Nanobody substitutions against a Myxococcia DUF1844 domain-containing protein

Target, a DUF1844 domain-containing protein from Myxococcia: MADEKKPAPIDFYTFCVSLGSSAFVHMGDAPHPETGEAHANLVLAQQTIDILGMLQDKTKGNLTEEEARFLDNLLDDLRLRYVTKASGKG

Starting nanobody, numbered sequentially along the chain: QVQLVESGGGLVRTGGSLRLSCAASGSNLRLSLFKWYRQAPGLQREWIATIAFLGLTGYASSVEGRFTGSRENEETVYLYLNNLEPEDTAVYYCEVIDPFTLVSYWGQGTQVTVSS

Predicted structure:
Amino acid sequence: MADEKKPAPIDFYTFCVSLGSSAFVHMGDAPHPETGEAHANLVLAQQTIDILGMLQDKTKGNLTEEEARFLDNLLDDLRLRYVTKASGKG
Amino acid sequence: QVQLVESGGGLVRTGGSLRLSCAASGSNLRLSLFKWYRQAPGLQREWIATIAFLGLTGYASSVEGRFTGSRENEETVYLYLNNLEPEDTAVYYCEVIDPFTLVSYWGQGTQVTVSS
């Protein structure tokens, strides 16, 4: 039997990954969780990535070094992927 | 609907190494977030590592430089434990989190015992 539990209060890593996963779906790089189909919406992808960028700015000085590095790497990967998608090949 | 099995624990001498694995089964695990925790007797469960998509990792300061997490594929992550000390003795747990629903699943844990 699967041992399902309700999550503990969300932490910073989980929050960042949740948003990053949404950006992946909006870029068409993963199936939508409700439909099972990949469908790009680059306006929403950009918006989600911008939200993570705002999070980075607003949390400056309040993250551990590991948290800051994690978020920076996440943003770098998503932005590169977004640029690739916006150029028409992904 | 996700099932998790940790493995790879055991008894090892101080300075030794182990590789723990966490095998998840289910669909659409590509973007799932995996975390490793440990709980020593009489202590609270301690987060030690996060392993996300794209190979992104984060570590607690208590294990940084000694432990390394990696993702083999969508369903399997490893935690390499190096330079083990008696203080690393604990039950090690894996958690997988669906990033869309935030529902998480836990395995039963695997015991790591480090002898002097």

All structures and binding effects described here come from computation, not experiment.

1. Pro99Gly, in CDR3, is predicted to bind more weakly than the starting design, which remains the baseline. The proline rests against target Ser21, and its backbone hydrogen-bonds to target Ser18, whereas glycine only grazes this helix. Binder Phe100 also loses its packing on target Ser21 and Val25, and binder Glu64 its salt bridge to target Arg69. The rigid proline ring probably holds the loop in a shape that flexible glycine cannot maintain.

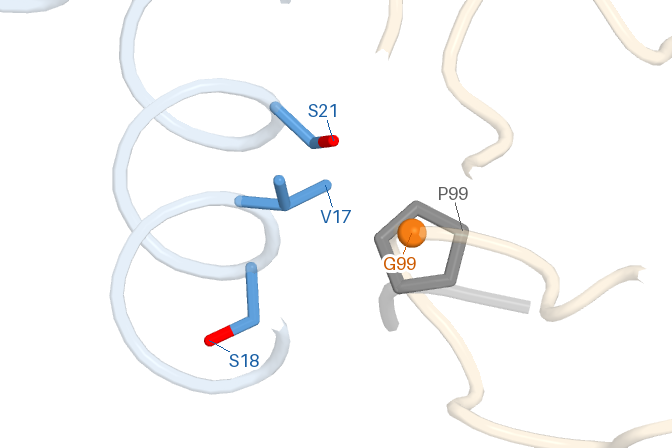
Pro99Gly beside target Val17, Ser18 and Ser21, with the old side chain in gray, the new residue in orange and the target residues in blue. Throughout, dashed lines are the polar contacts of just the one model drawn; the text follows the consensus of the predictions, so the two can differ.

2. Thr57Tyr, in CDR2, performs about the same as the baseline in silico and is not kept. Threonine only brushes target Phe70, and the much larger tyrosine makes similarly faint contact with target Glu66 and Phe70, while binder Phe53 loses its packing on target Leu74. The position seems too peripheral for the ring to matter.

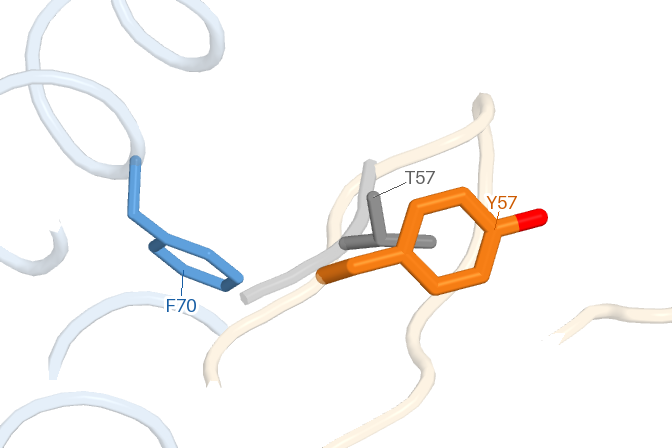
Thr57Tyr with target Phe70.

3. Arg30His, in CDR1, leaves predicted binding essentially unchanged, so arginine stays. Its hydrogen bond to the backbone of target Asp29 gives way to histidine packing against target Pro31. The two ways of touching this target loop appear to be of similar worth.

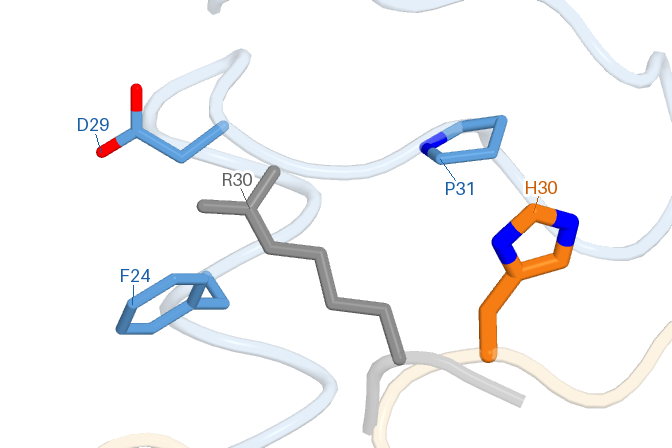
Arg30His near target Phe24, Asp29 and Pro31.

4. Gly58Ala, in CDR2, is computed to be favorable and becomes the baseline. Glycine hardly reaches target Tyr13, Glu66 and Phe70, but alanine packs against Tyr13 and Glu66, and the backbone of binder Tyr59 gains a hydrogen bond to that same glutamate. The methyl group plausibly fills a small gap between the target helices and steadies the neighboring binder backbone.

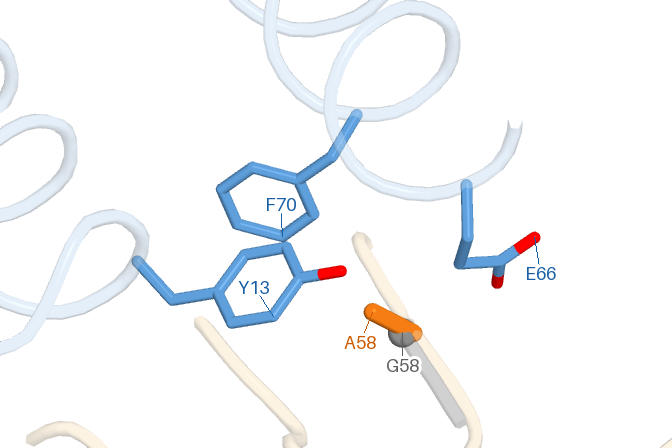
Gly58Ala among target Tyr13, Glu66 and Phe70.

5. Phe53Trp/Tyr59Phe/Phe100Val underperforms the baseline in silico and is set aside. In CDR2, Trp53 keeps the contacts with target Val17, Gly20, Phe24 and Leu74 but loses Ser21. Binder Phe59 retains the hydrogen bond to target Glu66, which comes from the backbone and needs no hydroxyl. In CDR3, the smaller Val100 still meets target Pro33 but no longer covers Ser21 or Val25. Thinner packing along that target helix may explain the result, though no single substitution can be blamed.

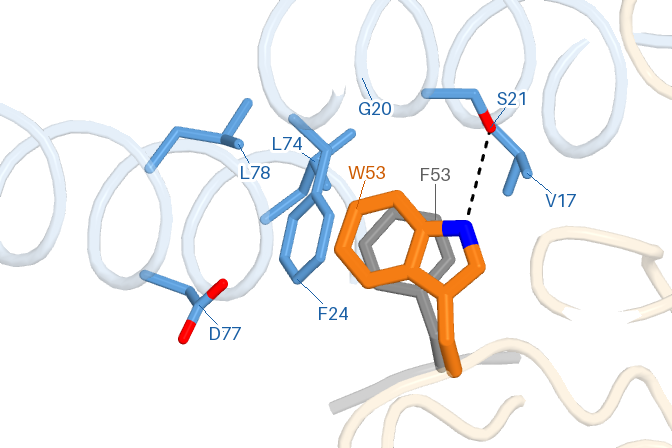
Phe53Trp with target residues including Val17, Gly20, Ser21, Phe24 and Leu74.

6. With Leu31Phe, in CDR1, the nanobody is predicted to bind more weakly, and leucine is retained. Both side chains lie against target Ser21 and Phe24, and the ring exchanges target Ala30 for Val25. Binder Phe53 loses target Leu74, while CDR3 gains packing on target Ala8 and Val17 and a backbone hydrogen bond with target Lys6. These contacts do not readily explain the decline.

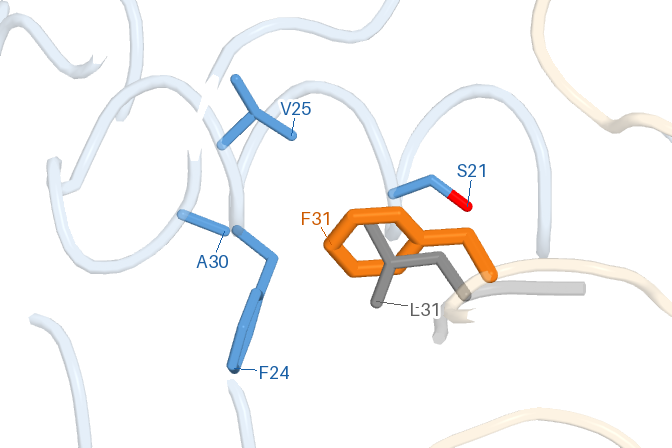
Leu31Phe beside target Ser21, Phe24, Val25 and Ala30.

7. Lys35Arg/Pro99Ile/Ser104Asn is computed to be unfavorable, and the baseline stands. In CDR1, Arg35 preserves lysine's salt bridge to target Asp11 and hydrogen bond to target Thr14. In CDR3, Asn104 meets target Pro7, where the baseline serine has no lasting contact. Binder Ile99 packs against target Val17 and Ser18 but gives up proline's backbone hydrogen bond to Ser18 and its contact with Ser21. Losing the proline is a plausible cause, given variant 1, but is not isolated here.

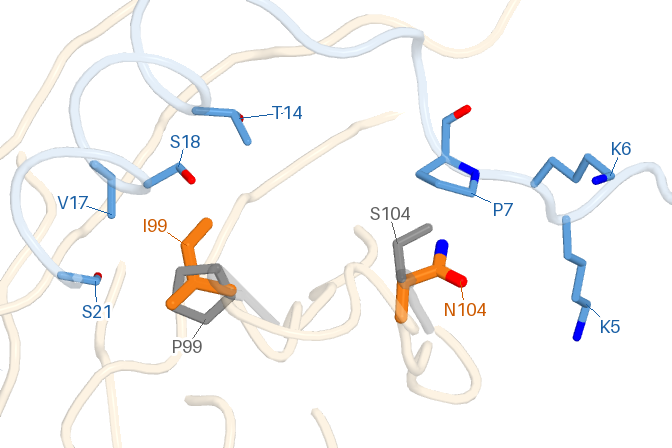
Pro99Ile and Ser104Asn with target residues including Pro7, Val17, Ser18 and Ser21.

8. Phe53Tyr, in CDR2, outperforms the baseline in silico and is carried forward with Gly58Ala. The ring still sits on target Val17, Gly20 and Phe24, and the new hydroxyl hydrogen-bonds to the backbone of target Val17 and Ser21. Its packing on target Ser21 and Leu74 is lost, as is that of binder Ala52 on target Phe70. A polar anchor added to a largely preserved aromatic fit apparently outweighs those losses.

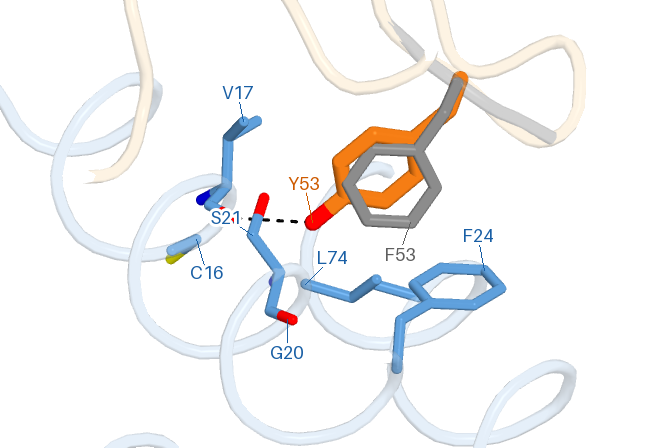
Phe53Tyr among target Cys16, Val17, Gly20, Ser21, Phe24 and Leu74.

9. Val103Phe, in CDR3, is computed to be roughly neutral and is not adopted from this variant. Valine skims target Lys5 and Pro7, while phenylalanine lies along Lys5, Lys6 and Pro7. The fuller contact may bring little because this loop near the target's N-terminus is likely to be mobile and exposed to water.

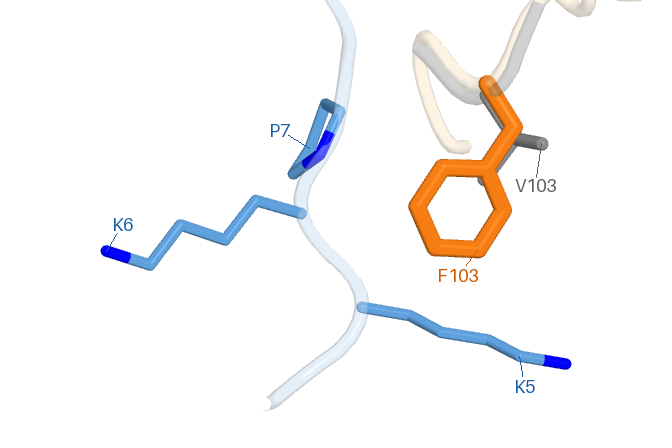
Val103Phe alongside target Lys5, Lys6 and Pro7.

10. Ile97Thr/Thr101Asp/Val103Phe, all in CDR3, is predicted to bind more tightly, and all three substitutions enter the baseline. Binder Thr97 packs against target Ala8, where isoleucine only grazes target Thr14. Asp101 replaces a threonine that has no stable partner and forms a salt bridge with target Lys5, while Phe103 again covers target Lys5 to Pro7. Binder Tyr105 and Trp106 also gain contacts with target Glu4 and Pro9, respectively. Since Val103Phe alone is neutral, the gain probably needs one or both of the other changes, perhaps with the charge pair helping to hold the target loop against the ring.

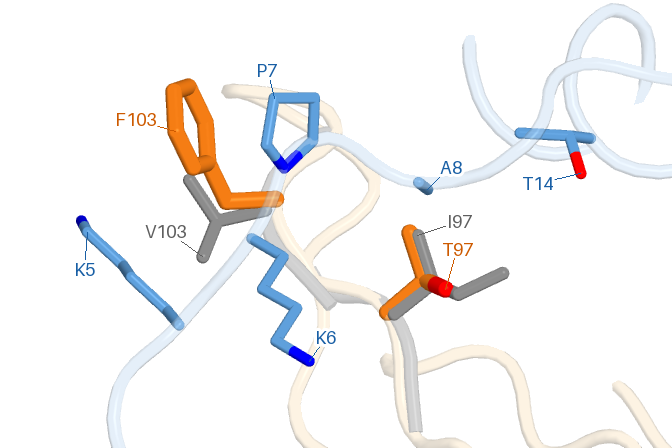
Val103Phe and Ile97Thr with target Lys5, Lys6, Pro7, Ala8 and Thr14.

11. Leu33Ile, in CDR1, comes out about level with the baseline in silico, so leucine stays. Either side chain packs against target Thr14 and Val17. This patch of helix seems to accept a medium-sized aliphatic residue with either branching pattern.

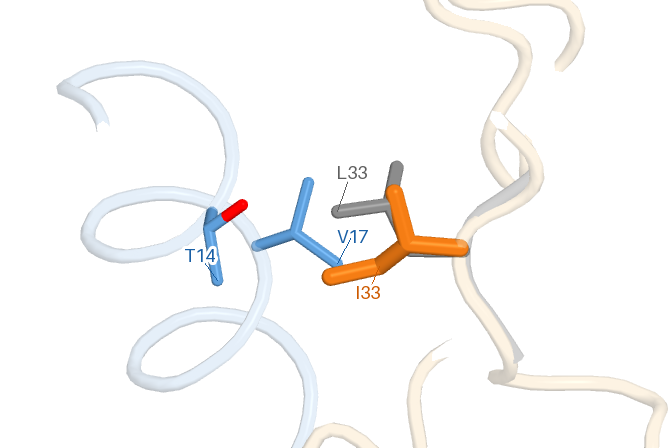
Leu33Ile beside target Thr14 and Val17.

12. Leu33Ser/Leu56Phe/Leu102Ser is computed to be strongly unfavorable and is dropped. In the baseline, binder Leu33 contacts target Thr14 and Val17, Leu56 lies on target Phe70, Asn73 and Leu74, and Leu102 meets target Ile10 while pairing its backbone with Ala8. The variant yields no reliable bound structure, so its contacts are unknown. The serines remove hydrophobic surface and the phenylalanine may crowd its site, but their shares of the damage cannot be separated.

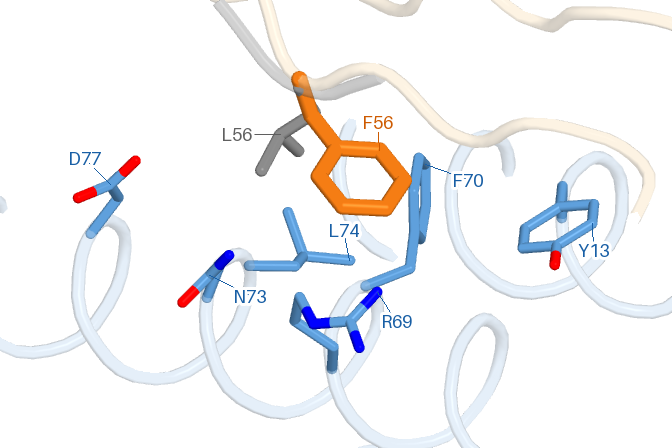
Leu56Phe, with the variant overlaid on the baseline's pose, near target residues including Phe70, Asn73 and Leu74.

13. Leu102Lys, in CDR3, underperforms in silico and is not kept. Lysine preserves the backbone hydrogen bond with target Ala8 and the packing on Ile10, and adds a hydrogen bond to target Ser18. However, binder Thr97 and Trp106 lose their contacts with target Ala8 and Pro9. Partly burying a charge beside a hydrophobic residue, along with the looser packing nearby, may cost more than the new bond returns.

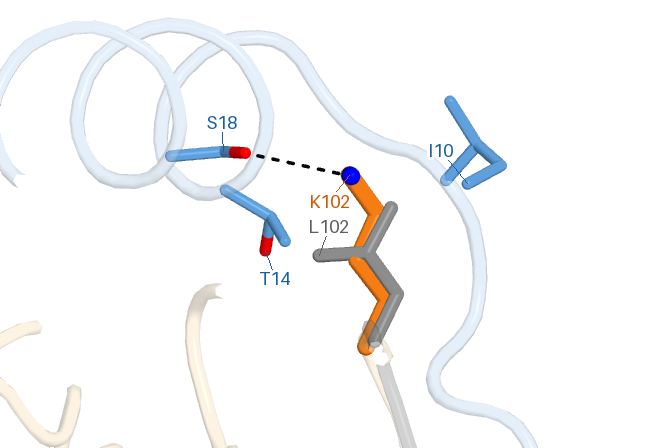
Leu102Lys with target Ile10, Thr14 and Ser18.

14. For Leu31Thr, in CDR1, the prediction is weaker binding, and the baseline is unchanged. Threonine touches target Ser21 and Phe24 just as leucine does, and binder Tyr53 gains packing on target Leu74, so the contacts offer no clear cause. Taken with variant 6, the result suggests that leucine suits this surface better than either a short polar side chain or a bulky ring.

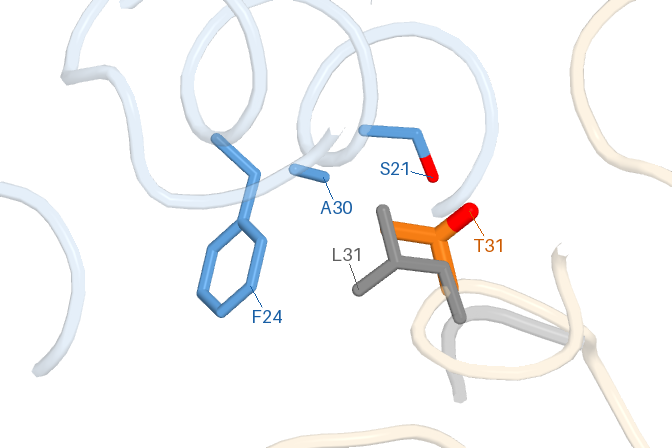
Leu31Thr near target Ser21, Phe24 and Ala30.

15. Thr50Ile/Tyr53Arg/Leu56Ile, all in CDR2, is predicted to bind far more weakly and is discarded. Binder Ile50 keeps target Tyr13 and adds Phe70, and Ile56 retains leucine's contacts with target Phe70, Asn73 and Leu74. Binder Arg53 still touches target Phe24 but loses tyrosine's hydrogen bonds to the helix backbone and its packing on Val17 and Gly20. It forms a salt bridge with target Asp77, yet lies close to the like charge of target Arg81. Binder Leu54 also comes away from target Phe24 and Asp77. The disruption points to the arginine, although that substitution is not tested alone.

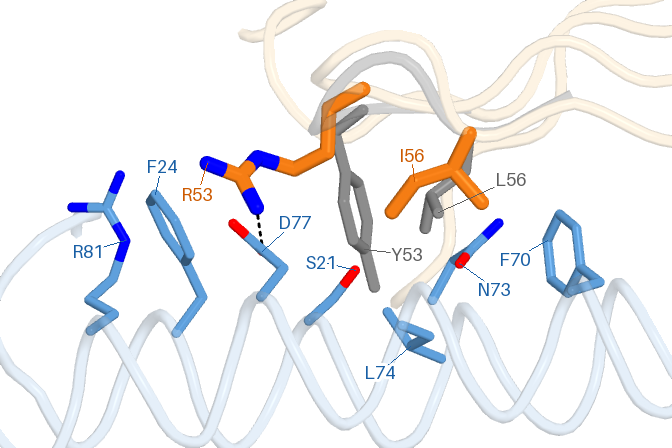
Tyr53Arg and Leu56Ile with target residues including Phe24, Phe70, Leu74, Asp77 and Arg81.

16. Asn28Phe/Leu33Thr/Ala52Ile underperforms by a wide margin in silico, and none of it is carried forward. In the baseline, binder Asn28 has no persistent target contact, Leu33 rests on target Thr14 and Val17, and Ala52 lightly touches target Val17 and Phe70. The variant cannot be placed on the target with confidence. Threonine may supply too little hydrophobic surface, or isoleucine may be too large for the space at position 52, but both ideas are conjecture.

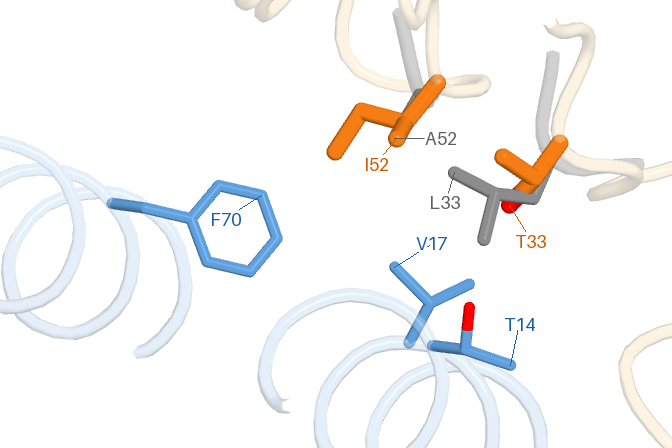
Ala52Ile and Leu33Thr with target Thr14, Val17 and Phe70.

17. Leu33Tyr/Glu95Ala/Leu102Phe is computed to be highly unfavorable, so the baseline holds. Binder Tyr33 keeps the packing on target Thr14 and Val17 and adds a hydrogen bond to Thr14. Ala95 loses glutamate's faint contact with target Ala8 and Pro9, while Phe102 retains leucine's contacts and extends to target Thr14 and Ser18. Elsewhere, binder Leu31 gains target Ala30 and Glu64 a salt bridge to target Arg69, but Thr97 and Tyr105 lose target Ala8 and Glu4. The contacts do not account for so large a drop, though two new rings meeting at target Thr14 could cause strain.

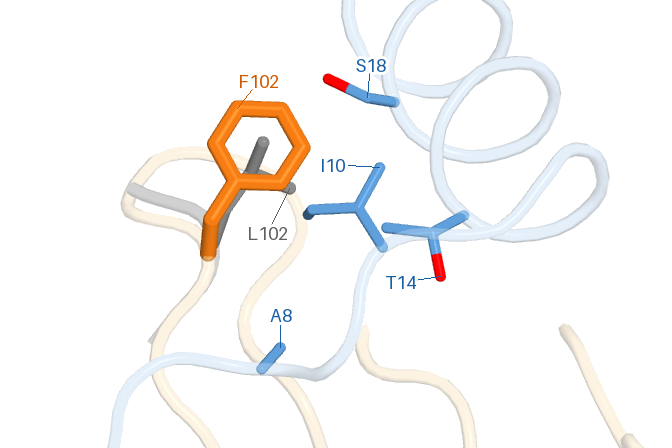
Leu102Phe beside target Ala8, Ile10, Thr14 and Ser18.

18. Leu102Tyr, in CDR3, makes no appreciable difference to predicted binding, and leucine remains. Tyrosine keeps the backbone hydrogen bond with target Ala8 and the contact with Ile10, spreads onto target Thr14 and Ser18, and hydrogen-bonds to Ser18. Binder Leu31 and Pro99 also gain packing on target Ala30 and Ser18, respectively, without evident benefit. Since a ring is tolerated here, the drop in variant 17 more likely stems from its other substitutions or from the combination.

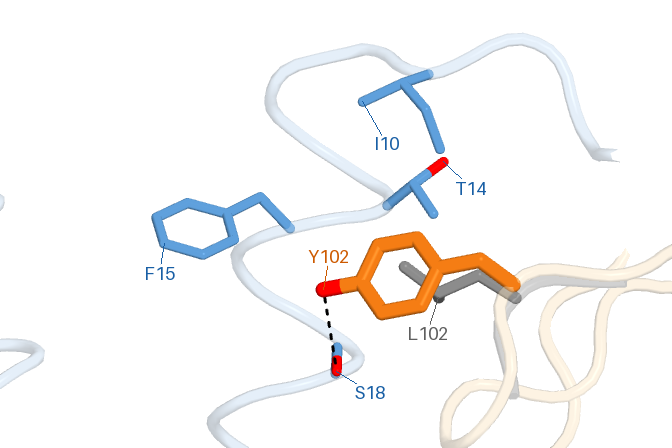
Leu102Tyr with target Ile10, Thr14, Phe15 and Ser18.

The best design overall is variant 10, which carries Phe53Tyr/Gly58Ala/Ile97Thr/Thr101Asp/Val103Phe relative to the start. It far outperforms the starting nanobody in silico, and its interface is predicted with confidence.

Final nanobody: QVQLVESGGGLVRTGGSLRLSCAASGSNLRLSLFKWYRQAPGLQREWIATIAYLGLTAYASSVEGRFTGSRENEETVYLYLNNLEPEDTAVYYCEVTDPFDLFSYWGQGTQVTVSS

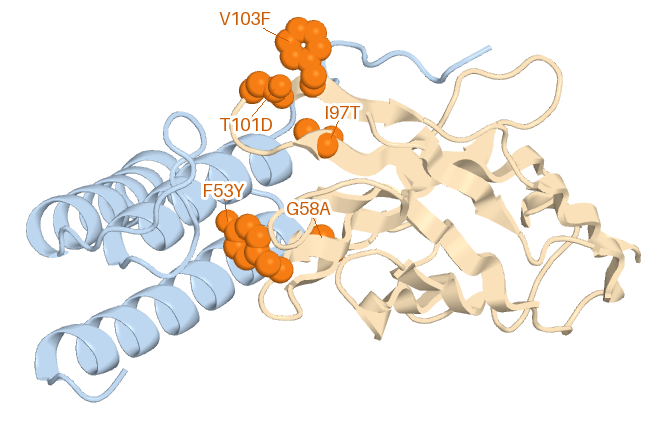
The whole final complex, with the target in pale blue, the binder in pale orange and the side chains that differ from the start as orange spheres.

On the target's helices, the predictions favor closely fitted hydrophobic side chains with a few polar anchors. Binder position 53 does best with tyrosine, whose ring covers target Val17, Gly20 and Phe24 while its hydroxyl reaches the helix backbone. Position 58 prefers alanine to glycine against target Tyr13 and Glu66. Leucine is preferred at 31, leucine or isoleucine serves at 33, and proline suits 99. The modelled interface also rests on binder Lys35 pairing with target Asp11, Trp47 and Thr50 against target Tyr13, Leu54 and Leu56 along the target helix bearing Phe70 and Asp77, and Phe100 over target Ser21, Val25 and Pro33, though none of these is tested alone.

Along the target's N-terminal loop, the predictions favor a CDR3 that makes backbone hydrogen bonds from positions 102 and 104 to target Ala8 and Lys6. As a set, a threonine at 97, an acidic residue at 101 facing target Lys5 and an aromatic ring at 103 do well there. Position 102 suits a sizeable uncharged side chain, leucine or tyrosine, beside target Ile10.

The predictions argue against glycine at binder position 99, lysine at 102, and phenylalanine or threonine at 31. With less certainty, because they appear only in combinations, they also disfavor arginine or tryptophan at 53, a smaller side chain at 100, and small polar or aromatic residues at 33. Extra contacts alone are a poor guide on this target, since several larger side chains touch more of it without improving predicted binding.